The target is a resolvase/invertase-type recombinase catalytic domain-containing protein from Alphaproteobacteria.

Target sequence: MAPEHPKSGTTWGYILSAKGRPPAKRQRQDISLHGVVEQVWWDQFEGRTTRPRKHLIQREQLLLALGPGDKVVVAAPECLGLSKSDANWFLTELANREALLLVIAGTIVVDPGGSTRDLAAAVGRFQNKLRT

Starting nanobody, numbered sequentially along the chain: QLQLQESGPGLVKPSETLSLTCTVSGGSTSFSDYEDSWIRQPPGKGLEWIGWIWGGESTFYNPSLKNRVTISVDTSKNQFSLKLSSVTAADTAVYYCARLKIRGFGLSSRGQGTLVTVSS

Folding the sequences together gives this model.
């Protein structure tokens, strides 16, 4: 008999400290203002990479911990990944795991599976801004 | 193993100050590595974040409570505290303290909770 899992999806926070993203303390403040989370997963990355999944270890561990109906809370679209393609990959992985996403800064998206295209466009606009 | 224990009066009169202390054992005495927070659950409602002290120095409070909340640390006793002023019956809740390690993966530890009733 397997242990009983928590009822209702668990809510997790994710912080990405990298150039052009809000400071980690600000991201944590924003997450706190929107609700209590079970845990905060935090990646820090400096520089450039073509292999973001190798470097964002906590995001990978978060994905392994996710169950259907869980919610991930992120402060801003640029905190989803190190590039547009990396952020879109993360969105796809959340949808595949039937997880919900809340992005706090200026836009709140509750259901990435139902509105992934709109969120991906928003992420793309922010990520393009960071590159210019 | 990190453990947290809330302590303080279980009954507080309206208009007075609710004062709770969280004692941390099994962890580092250096508060600079942690976020230490207070959370509450009013009867029949969900969890509500009260505030935290980050790195033992920077406080941030729920705006709905911000003029009434003070969170502080006493590093010599490995404790952090909550003061909530001017309480009313709406502040009746189970109060929890919690600790999260700053940076990287940190296990969140939460105390068992203590009921505080605000009543005449």
């Amino acid at each position: 008999m397997a242990p009983e899992h928590p009822k209702s999806g668990t809510t997790w926070g994710y912080i990405l400290s990298a150039k052009g993203r809000p400071p980690a303390k600000r991201q944590r403040q924003d997450i706190s203002l929107h609700g209590v989370v079970e845990q905060v997963w935090w990646d820090q990355f400096e520089g450039r990479t073509t292999r973001p999944r190798k470097h964002l270890i906590q995001r990978e561990q978060l994905l392994l911990a996710l169950g259907p109906g869980d919610k991930v809370v992120v402060a801003a679209p640029e905190c989803l990944g190190l590039s547009k393609s990396d952020a879109n990959w993360f969105l796809t992985e959340l949808a595949n795991r039937e997880a919900l996403l809340l992005v706090i800064a200026g836009t709140i998206v509750v259901d990435p599976g139902g509105s992934t295209r709109d969120l991906a466009a928003a992420v793309g606009r922010f990520q393009n801004k960071l590159r210019t | 193993q990190l453990q947290l224990q809330e302590s303080g009066p279980g009954l507080v009169k309206p208009s007075e100050t609710l004062s709770l202390t969280c004692t941390v054992s099994g962890g580092s005495t250096s508060f600079s590595d942690y976020e230490d927070s207070w959370i509450r659950q009013p009867p029949g409602k969900g969890l509500e974040w009260i505030g935290w002290i980050w790195g033992g120095e920077s406080t941030f409070y729920n705006p709905s409570l911000k003029n009434r909340v003070t969170i502080s640390v006493d590093t010599s006793k490995n404790q952090f505290s909550l003061k909530l002023s001017s309480v009313t019956a709406a502040d009746t809740a189970v109060y929890y303290c919690a600790r999260l390690k700053i940076r990287g993966f940190g296990l969140s530890s939460r105390g068992q909770g203590t009921l505080v009733t605000v009543s005449s």

All structures and changes in binding described here are computed predictions, unconfirmed by measurement.

## Design 1: Phe60 and Ile102

Changing the binder's phenylalanine 60 to tyrosine and isoleucine 102 to valine is predicted to diminish binding. In the starting nanobody, Phe60 of CDR2 rests against the target's Gln29 and Leu33, and Ile102 of CDR3 against its Trp42. An added hydroxyl or a lost methyl group could spoil this packing, but the variant cannot be placed reliably on the target. The start remains the running best.

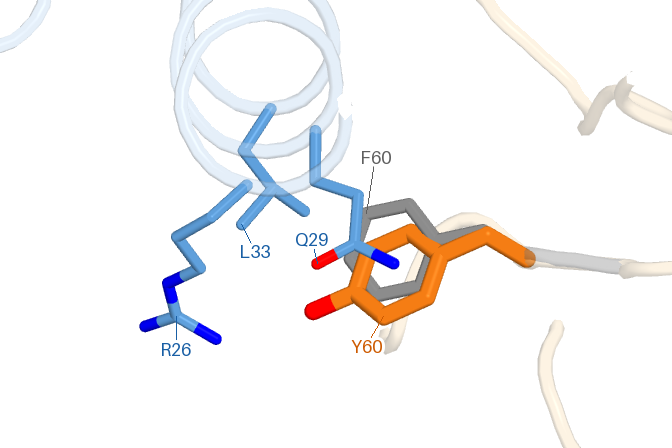
Phenylalanine 60 (gray) to tyrosine (orange), overlaid on the earlier pose, with target Arg26, Gln29 and Leu33 in blue. These views use one predicted model apiece and draw its polar contacts as dashes; the text goes by what most predictions agree on, which may be fewer bonds.

## Design 2: Glu35

The single edit of glutamate 35 to aspartate is predicted to diminish binding and is set aside. Glu35, in CDR1, lies along the target's Arg28 and forms a salt bridge with it. Aspartate keeps the charge but is one methylene shorter, so reach probably matters, although its own contacts are uncertain.

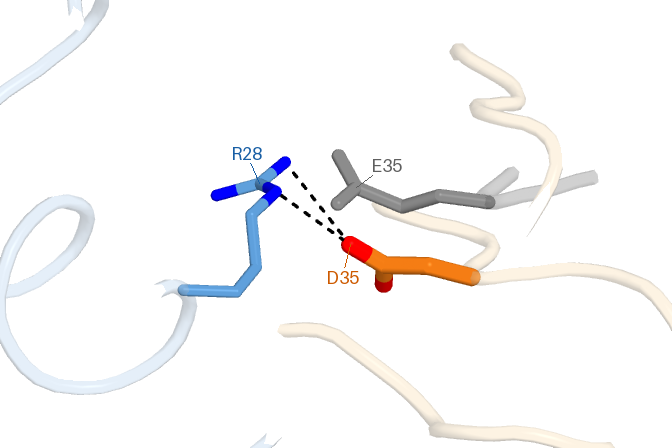
Glutamate 35 to aspartate, beside target Arg28.

## Design 3: Phe60 and Phe105

Phenylalanine 60 to aspartate, together with phenylalanine 105 to glycine, is predicted to diminish binding. The binder gives up one ring against the target's Gln29 and Leu33 and another against its Gln58. No dependable complex emerges, and the effect cannot be divided between the edits. Neither is kept.

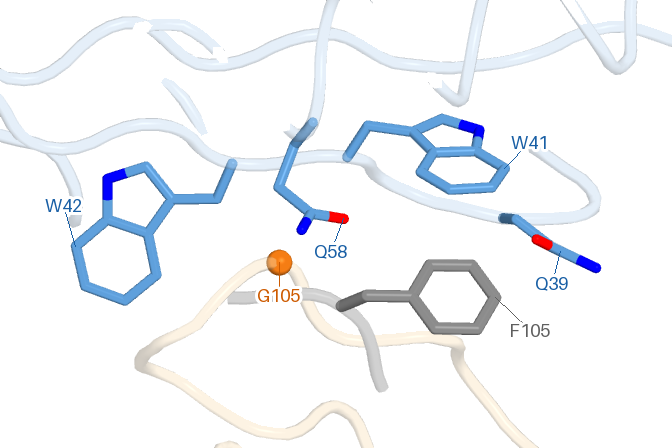
Phenylalanine 105 to glycine, with target Gln39, Trp41, Trp42 and Gln58.

## Design 4: Trp54 and Arg103

This design changes tryptophan 54 to glutamate and arginine 103 to tyrosine, which is predicted to diminish binding. Trp54 of CDR2 lies against the target's Lys25 and Trp42, whereas Arg103 only grazes target Trp42 and Gln44. Losing the broad indole ring is a plausible cause, but the new arrangement is unresolved. The running best stands.

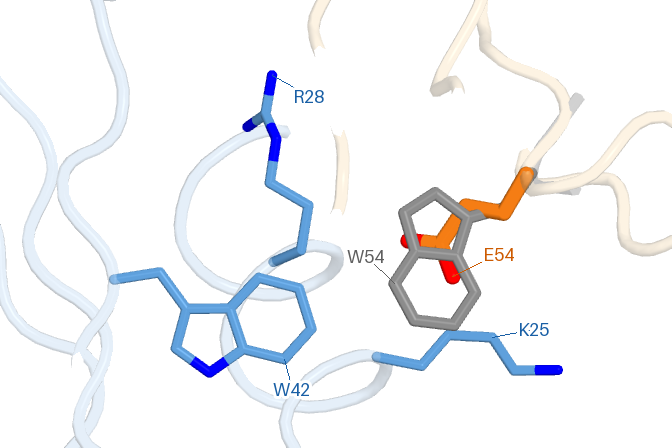
Tryptophan 54 to glutamate, overlaid on the earlier pose, with target Lys25, Arg28 and Trp42.

## Design 5: Phe60

On its own, phenylalanine 60 to glutamate is predicted to diminish binding, so Phe60 stays. Although the variant has no trustworthy placement, the effect belongs to this one position. A carboxylate is costly to remove from water and probably cannot replace a nonpolar ring over the target's Gln29 and Leu33.

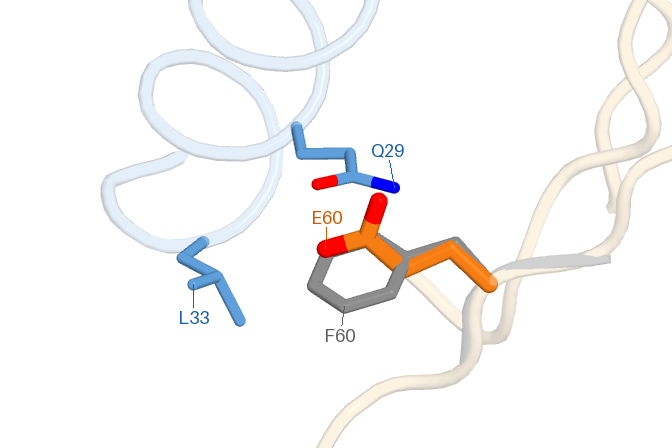
Phenylalanine 60 to glutamate, overlaid on the earlier pose, with target Gln29 and Leu33.

## Design 6: Trp54 and Gly104

Pairing tryptophan 54 to glutamate with glycine 104 to valine is predicted to diminish binding, and both edits are dropped. Gly104 only brushes the target's Trp42, and neither new residue can be located with confidence. The edit shared with design 4 suggests, without proving, that an opposite charge near target Lys25 does not repay the loss of Trp54's packing.

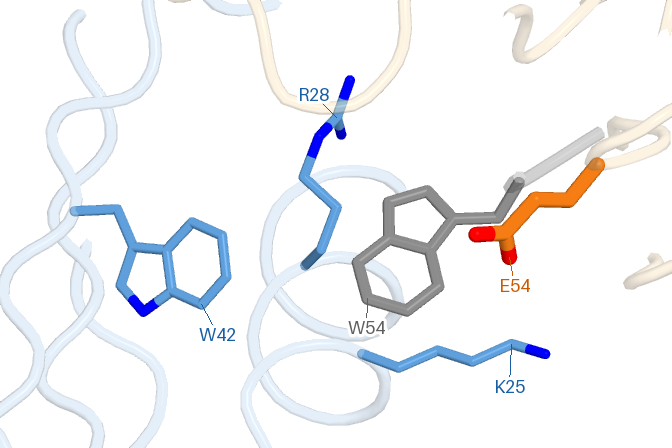
Tryptophan 54 to glutamate, near target Lys25, Arg28 and Trp42.

## Design 7: Ser58 and Phe60

Serine 58 to glycine and phenylalanine 60 to aspartate are jointly predicted to diminish binding. The first removes the hydroxyl of a residue hydrogen-bonded to the target's Lys25, and the second puts a charge where a ring covered its Gln29 and Leu33. Either could be responsible, and the modelled complex is too uncertain to say more. The start is still the running best.

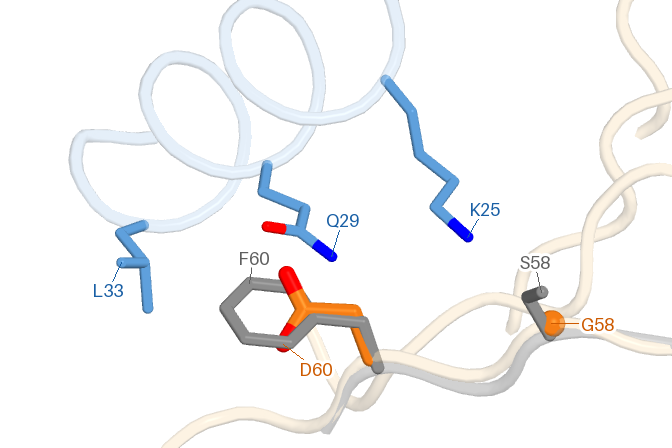
Serine 58 to glycine and phenylalanine 60 to aspartate, overlaid on the earlier pose, with target Lys25, Gln29 and Leu33.

## Design 8: Gly106

Changing glycine 106 to threonine is predicted to boost binding. Gly106, in CDR3, makes only glancing contact with the target's Gln39. Thr106 hydrogen-bonds to the backbone of target Val40 and leans on target Trp42, while the binder's Trp54 loses its contact with that ring.

Threonine offers both a hydroxyl and a methyl group, which suits a strand presenting polar backbone atoms beside an aromatic side chain. Anchoring CDR3 to this strand probably explains the gain. This design becomes the running best.

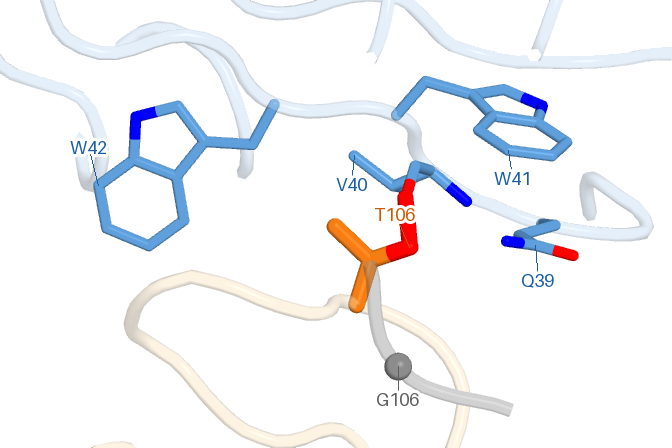
Glycine 106 to threonine, along target Gln39, Val40, Trp41 and Trp42.

## Design 9: Trp54 and Ile102

Tryptophan 54 to tyrosine, combined with isoleucine 102 to leucine, is predicted to diminish binding sharply. In the running best, Trp54 meets the target's Lys25 and Arg28, and Ile102 meets its Trp42. Both edits preserve chemical class, so exact shape seems to matter at one or both sites, though no reliable structure shows how. Neither is carried forward.

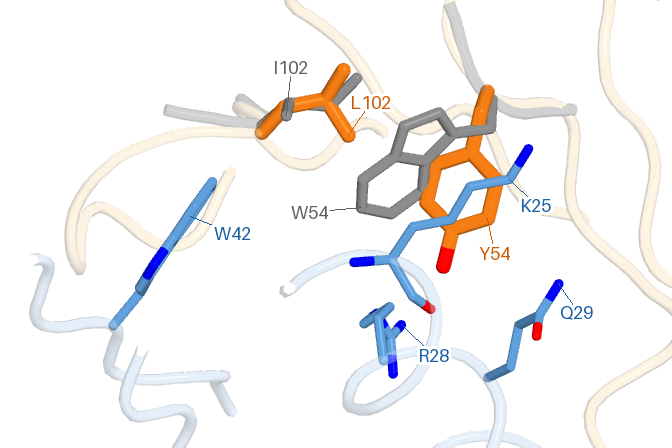
Tryptophan 54 to tyrosine and isoleucine 102 to leucine, overlaid on the earlier pose, with target Lys25, Arg28, Gln29 and Trp42.

## Design 10: Trp54 and Leu100

Editing tryptophan 54 to aspartate and leucine 100 to glutamine is predicted to diminish binding. Asp54 scarcely reaches the target's Lys25, where the indole covered both Lys25 and Arg28. The binder's Trp52 also loses its contact with Lys25 and its hydrogen bond to target Ser32, and Arg103 comes away from target Trp42.

There are gains too. Whereas Leu100 only skimmed target Arg28, Gln100 hydrogen-bonds to the target's Val40 backbone. The backbone of Gly104 bonds to target Gln58, and Phe105 settles against target Ile57 and Gln61. The losses, mostly in CDR2, apparently outweigh these new CDR3 contacts, and the running best is unchanged.

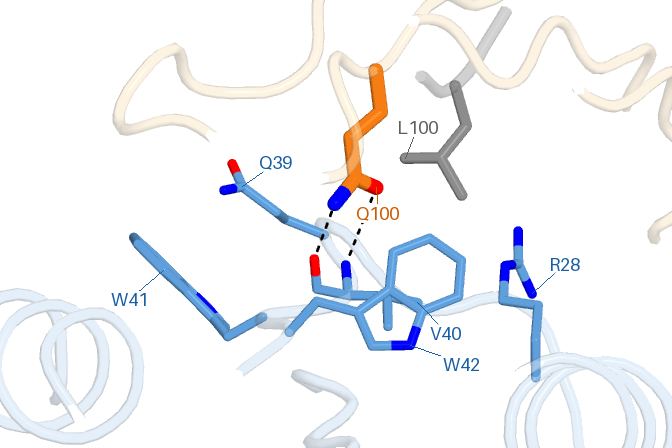
Leucine 100 to glutamine, with target Arg28 and the stretch from Gln39 to Trp42.

## Design 11: Ile102

Isoleucine 102 to phenylalanine is predicted to diminish binding greatly, and Ile102 is retained. Its branched side chain fits against the target's Trp42. The variant's placement is doubtful, but a larger, rigid ring may not suit that space, since being nonpolar is evidently not enough.

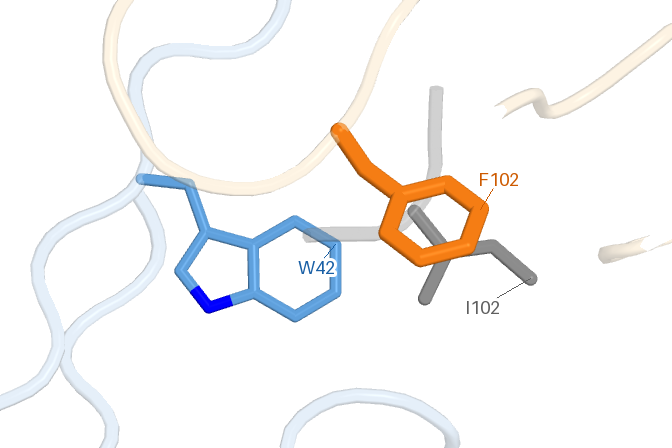
Isoleucine 102 to phenylalanine, beside target Trp42.

## Design 12: Trp54

Made alone, tryptophan 54 to arginine is predicted to diminish binding severely. An indole can lie along the hydrocarbon stems of the target's Lys25 and Arg28 and interact favorably with their positive charges. Arginine presumably sacrifices that fit and adds repulsion, although its contacts cannot be established. Trp54 stays.

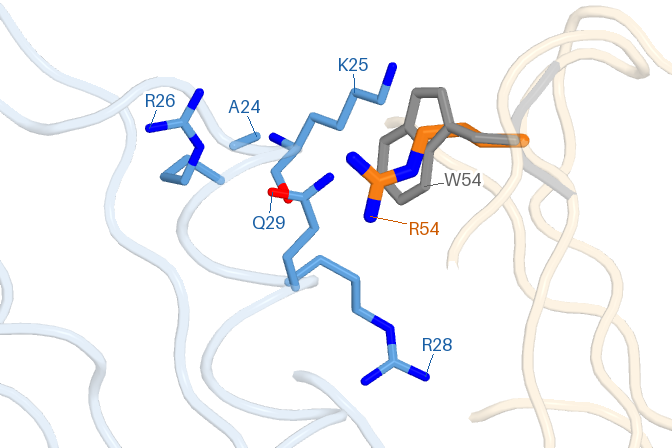
Tryptophan 54 to arginine, overlaid on the earlier pose, with target Ala24, Lys25, Arg26, Arg28 and Gln29.

## Design 13: Trp54 and Ser58

Together, tryptophan 54 to tyrosine and serine 58 to lysine are predicted to diminish binding by a wide margin. Both original residues engage the target's Lys25, one by packing and one by a hydrogen bond. A smaller ring and a nearby positive charge could each disturb this, but the variant finds no convincing position on the target and is discarded.

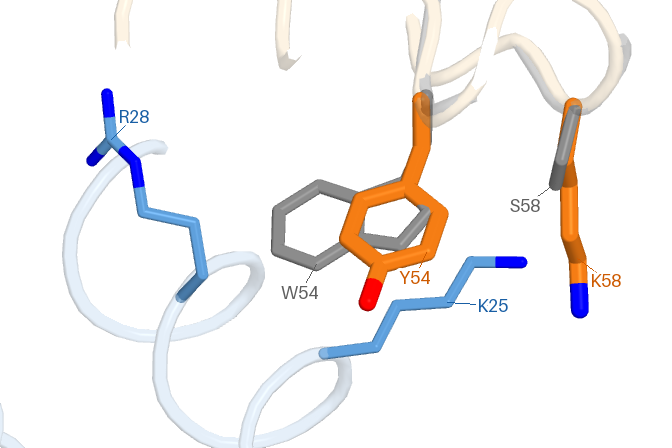
Tryptophan 54 to tyrosine and serine 58 to lysine, overlaid on the earlier pose, with target Lys25 and Arg28.

## Design 14: Arg103 and Phe105

Changing arginine 103 to glycine and phenylalanine 105 to glycine is predicted to boost binding. In the running best, Arg103 rests on the target's Trp42 and Phe105 has no consistent partner. Gly103 only brushes target Trp42 and Gln44, and Gly105 target Gln58, but the binder's Trp54 and Leu100 now both close against Trp42.

Removing bulk may let CDR3 settle so that other residues fit better, although neither edit can be credited alone. Both join Thr106 in the new running best.

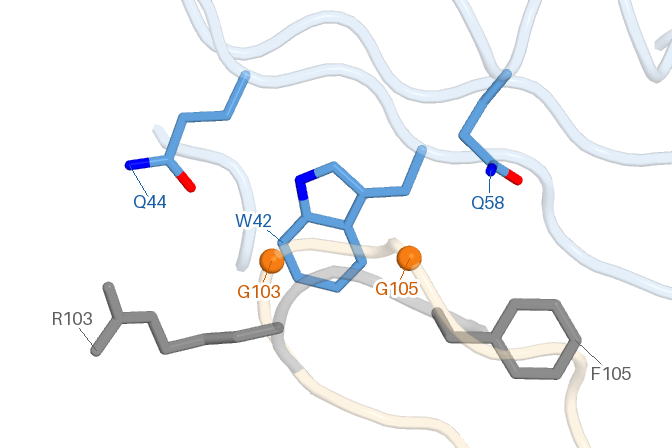
Arginine 103 to glycine and phenylalanine 105 to glycine, with target Trp42, Gln44 and Gln58.

## Design 15: Gly103 and Ser108

Glycine 103 to leucine with serine 108 to threonine is predicted to diminish binding, so neither is adopted. Leu103, like the glycine, only grazes the target's Trp42 and Gln44. Thr108 keeps serine's faint contact with target Gln39 and adds another with target Glu38. These small differences do not explain the outcome.

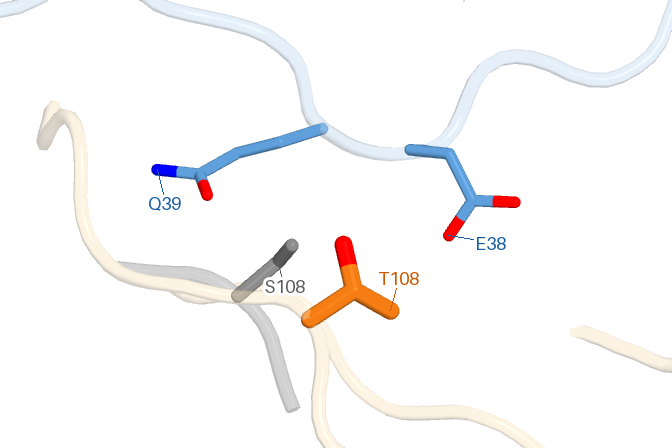
Serine 108 to threonine, near target Glu38 and Gln39.

## Design 16: Phe60 and Ile102

The combination of phenylalanine 60 to asparagine and isoleucine 102 to valine is predicted to diminish binding steeply. Both edits reduce nonpolar surface, the first against the target's Gln29 and Leu33 and the second against its Trp42. Poorer packing is a reasonable inference, with no secure model to check it against. The running best holds.

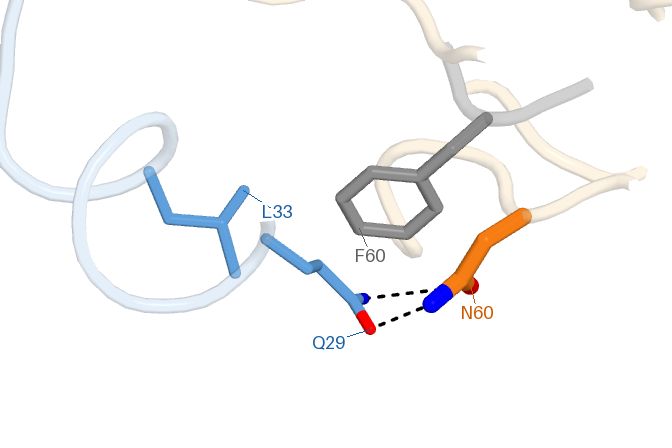
Phenylalanine 60 to asparagine, beside target Gln29 and Leu33.

## Design 17: Phe60

Phenylalanine 60 to serine, with no other edit, is predicted to diminish binding greatly. Ser60 hydrogen-bonds to the target's Gln29, and the binder's Trp49 gains contact with target Leu33. Both of the ring's former partners are thus still engaged, but a small polar group and a neighbor's help seem a poor substitute for one broad nonpolar face. Phe60 is kept.

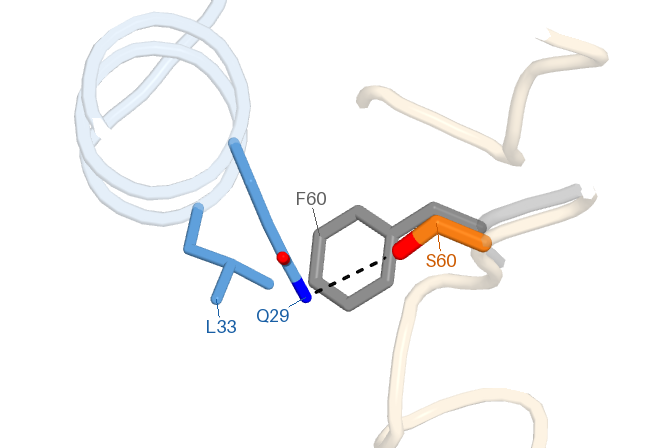
Phenylalanine 60 to serine, beside target Gln29 and Leu33.

## Design 18: Gly104 and Thr106

Editing glycine 104 to phenylalanine and threonine 106 to glycine is predicted to boost binding. In the running best, Gly104 only skims the target's Trp42, and Thr106 no longer holds a steady contact. Now the backbone of Phe104 hydrogen-bonds to target Gln58, and Gly106 pairs backbone to backbone with target Val40. The backbone of Gly103 also bonds to target Gln44, while the binder's Leu100 and Ile102 lose their packing against Trp42.

The new bonds all use the binder's main chain, which suggests that the edits act through loop shape, though their separate effects are unknown. As in design 8, a gain accompanies a bond from position 106 to the target's Val40 backbone. Both edits are kept.

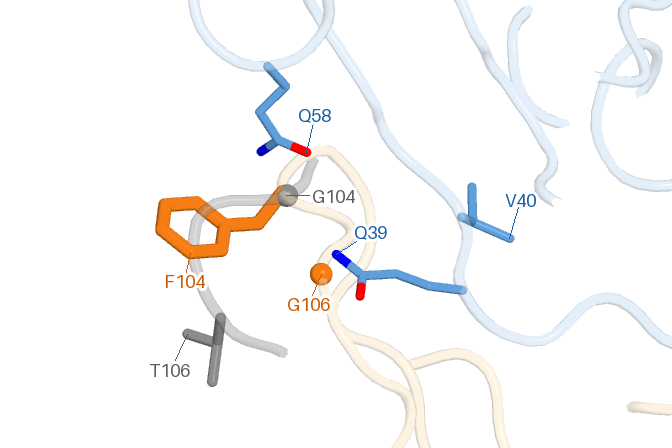
Glycine 104 to phenylalanine and threonine 106 to glycine, with the earlier binder overlaid on the new pose beside target Gln39, Val40 and Gln58.

## What the predictions favor

Design 18 is the best overall and is predicted to bind far better than the start, with a confidently modelled interface. It differs from the start at Gly103, Phe104 and Gly105, since position 106 has returned to glycine.

Final sequence: QLQLQESGPGLVKPSETLSLTCTVSGGSTSFSDYEDSWIRQPPGKGLEWIGWIWGGESTFYNPSLKNRVTISVDTSKNQFSLKLSSVTAADTAVYYCARLKIGFGGLSSRGQGTLVTVSS

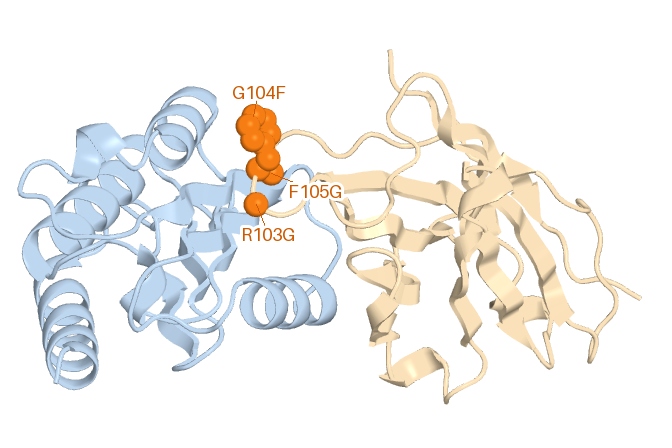
The final complex, with the target in pale blue, the binder in pale orange and the side chains that differ from the start as orange spheres.

Against the target's helix from Lys25 to Leu33, the predictions favor broad aromatic side chains on the binder: Trp52, Trp54 and Phe60, supported by framework Trp49. Polar contacts complete this patch, with Glu35 long enough to reach target Arg28, Ser58 bonding to target Lys25, and Trp52 bonding to target Ser32. The nonpolar framework residues Ile39 and Leu47 cover target Val36, and Pro63 meets target Leu33, although no edit tests the framework or Trp52.

Along the target's strand from Gln39 to Gln44, the predictions favor a glycine-rich CDR3 whose backbone can bond to target Val40, Gln44 and nearby Gln58. Leucines flank this segment, Leu100 against target Arg28 and Val40, and Leu107 against target Gln39.

The clearest binder edits to avoid, each tested alone, are a shorter acid at 35, arginine at 54, an acidic or small polar residue at 60, and phenylalanine at 102. Every design that replaces Trp54 or Phe60 is predicted to bind less well, even when it gains hydrogen bonds.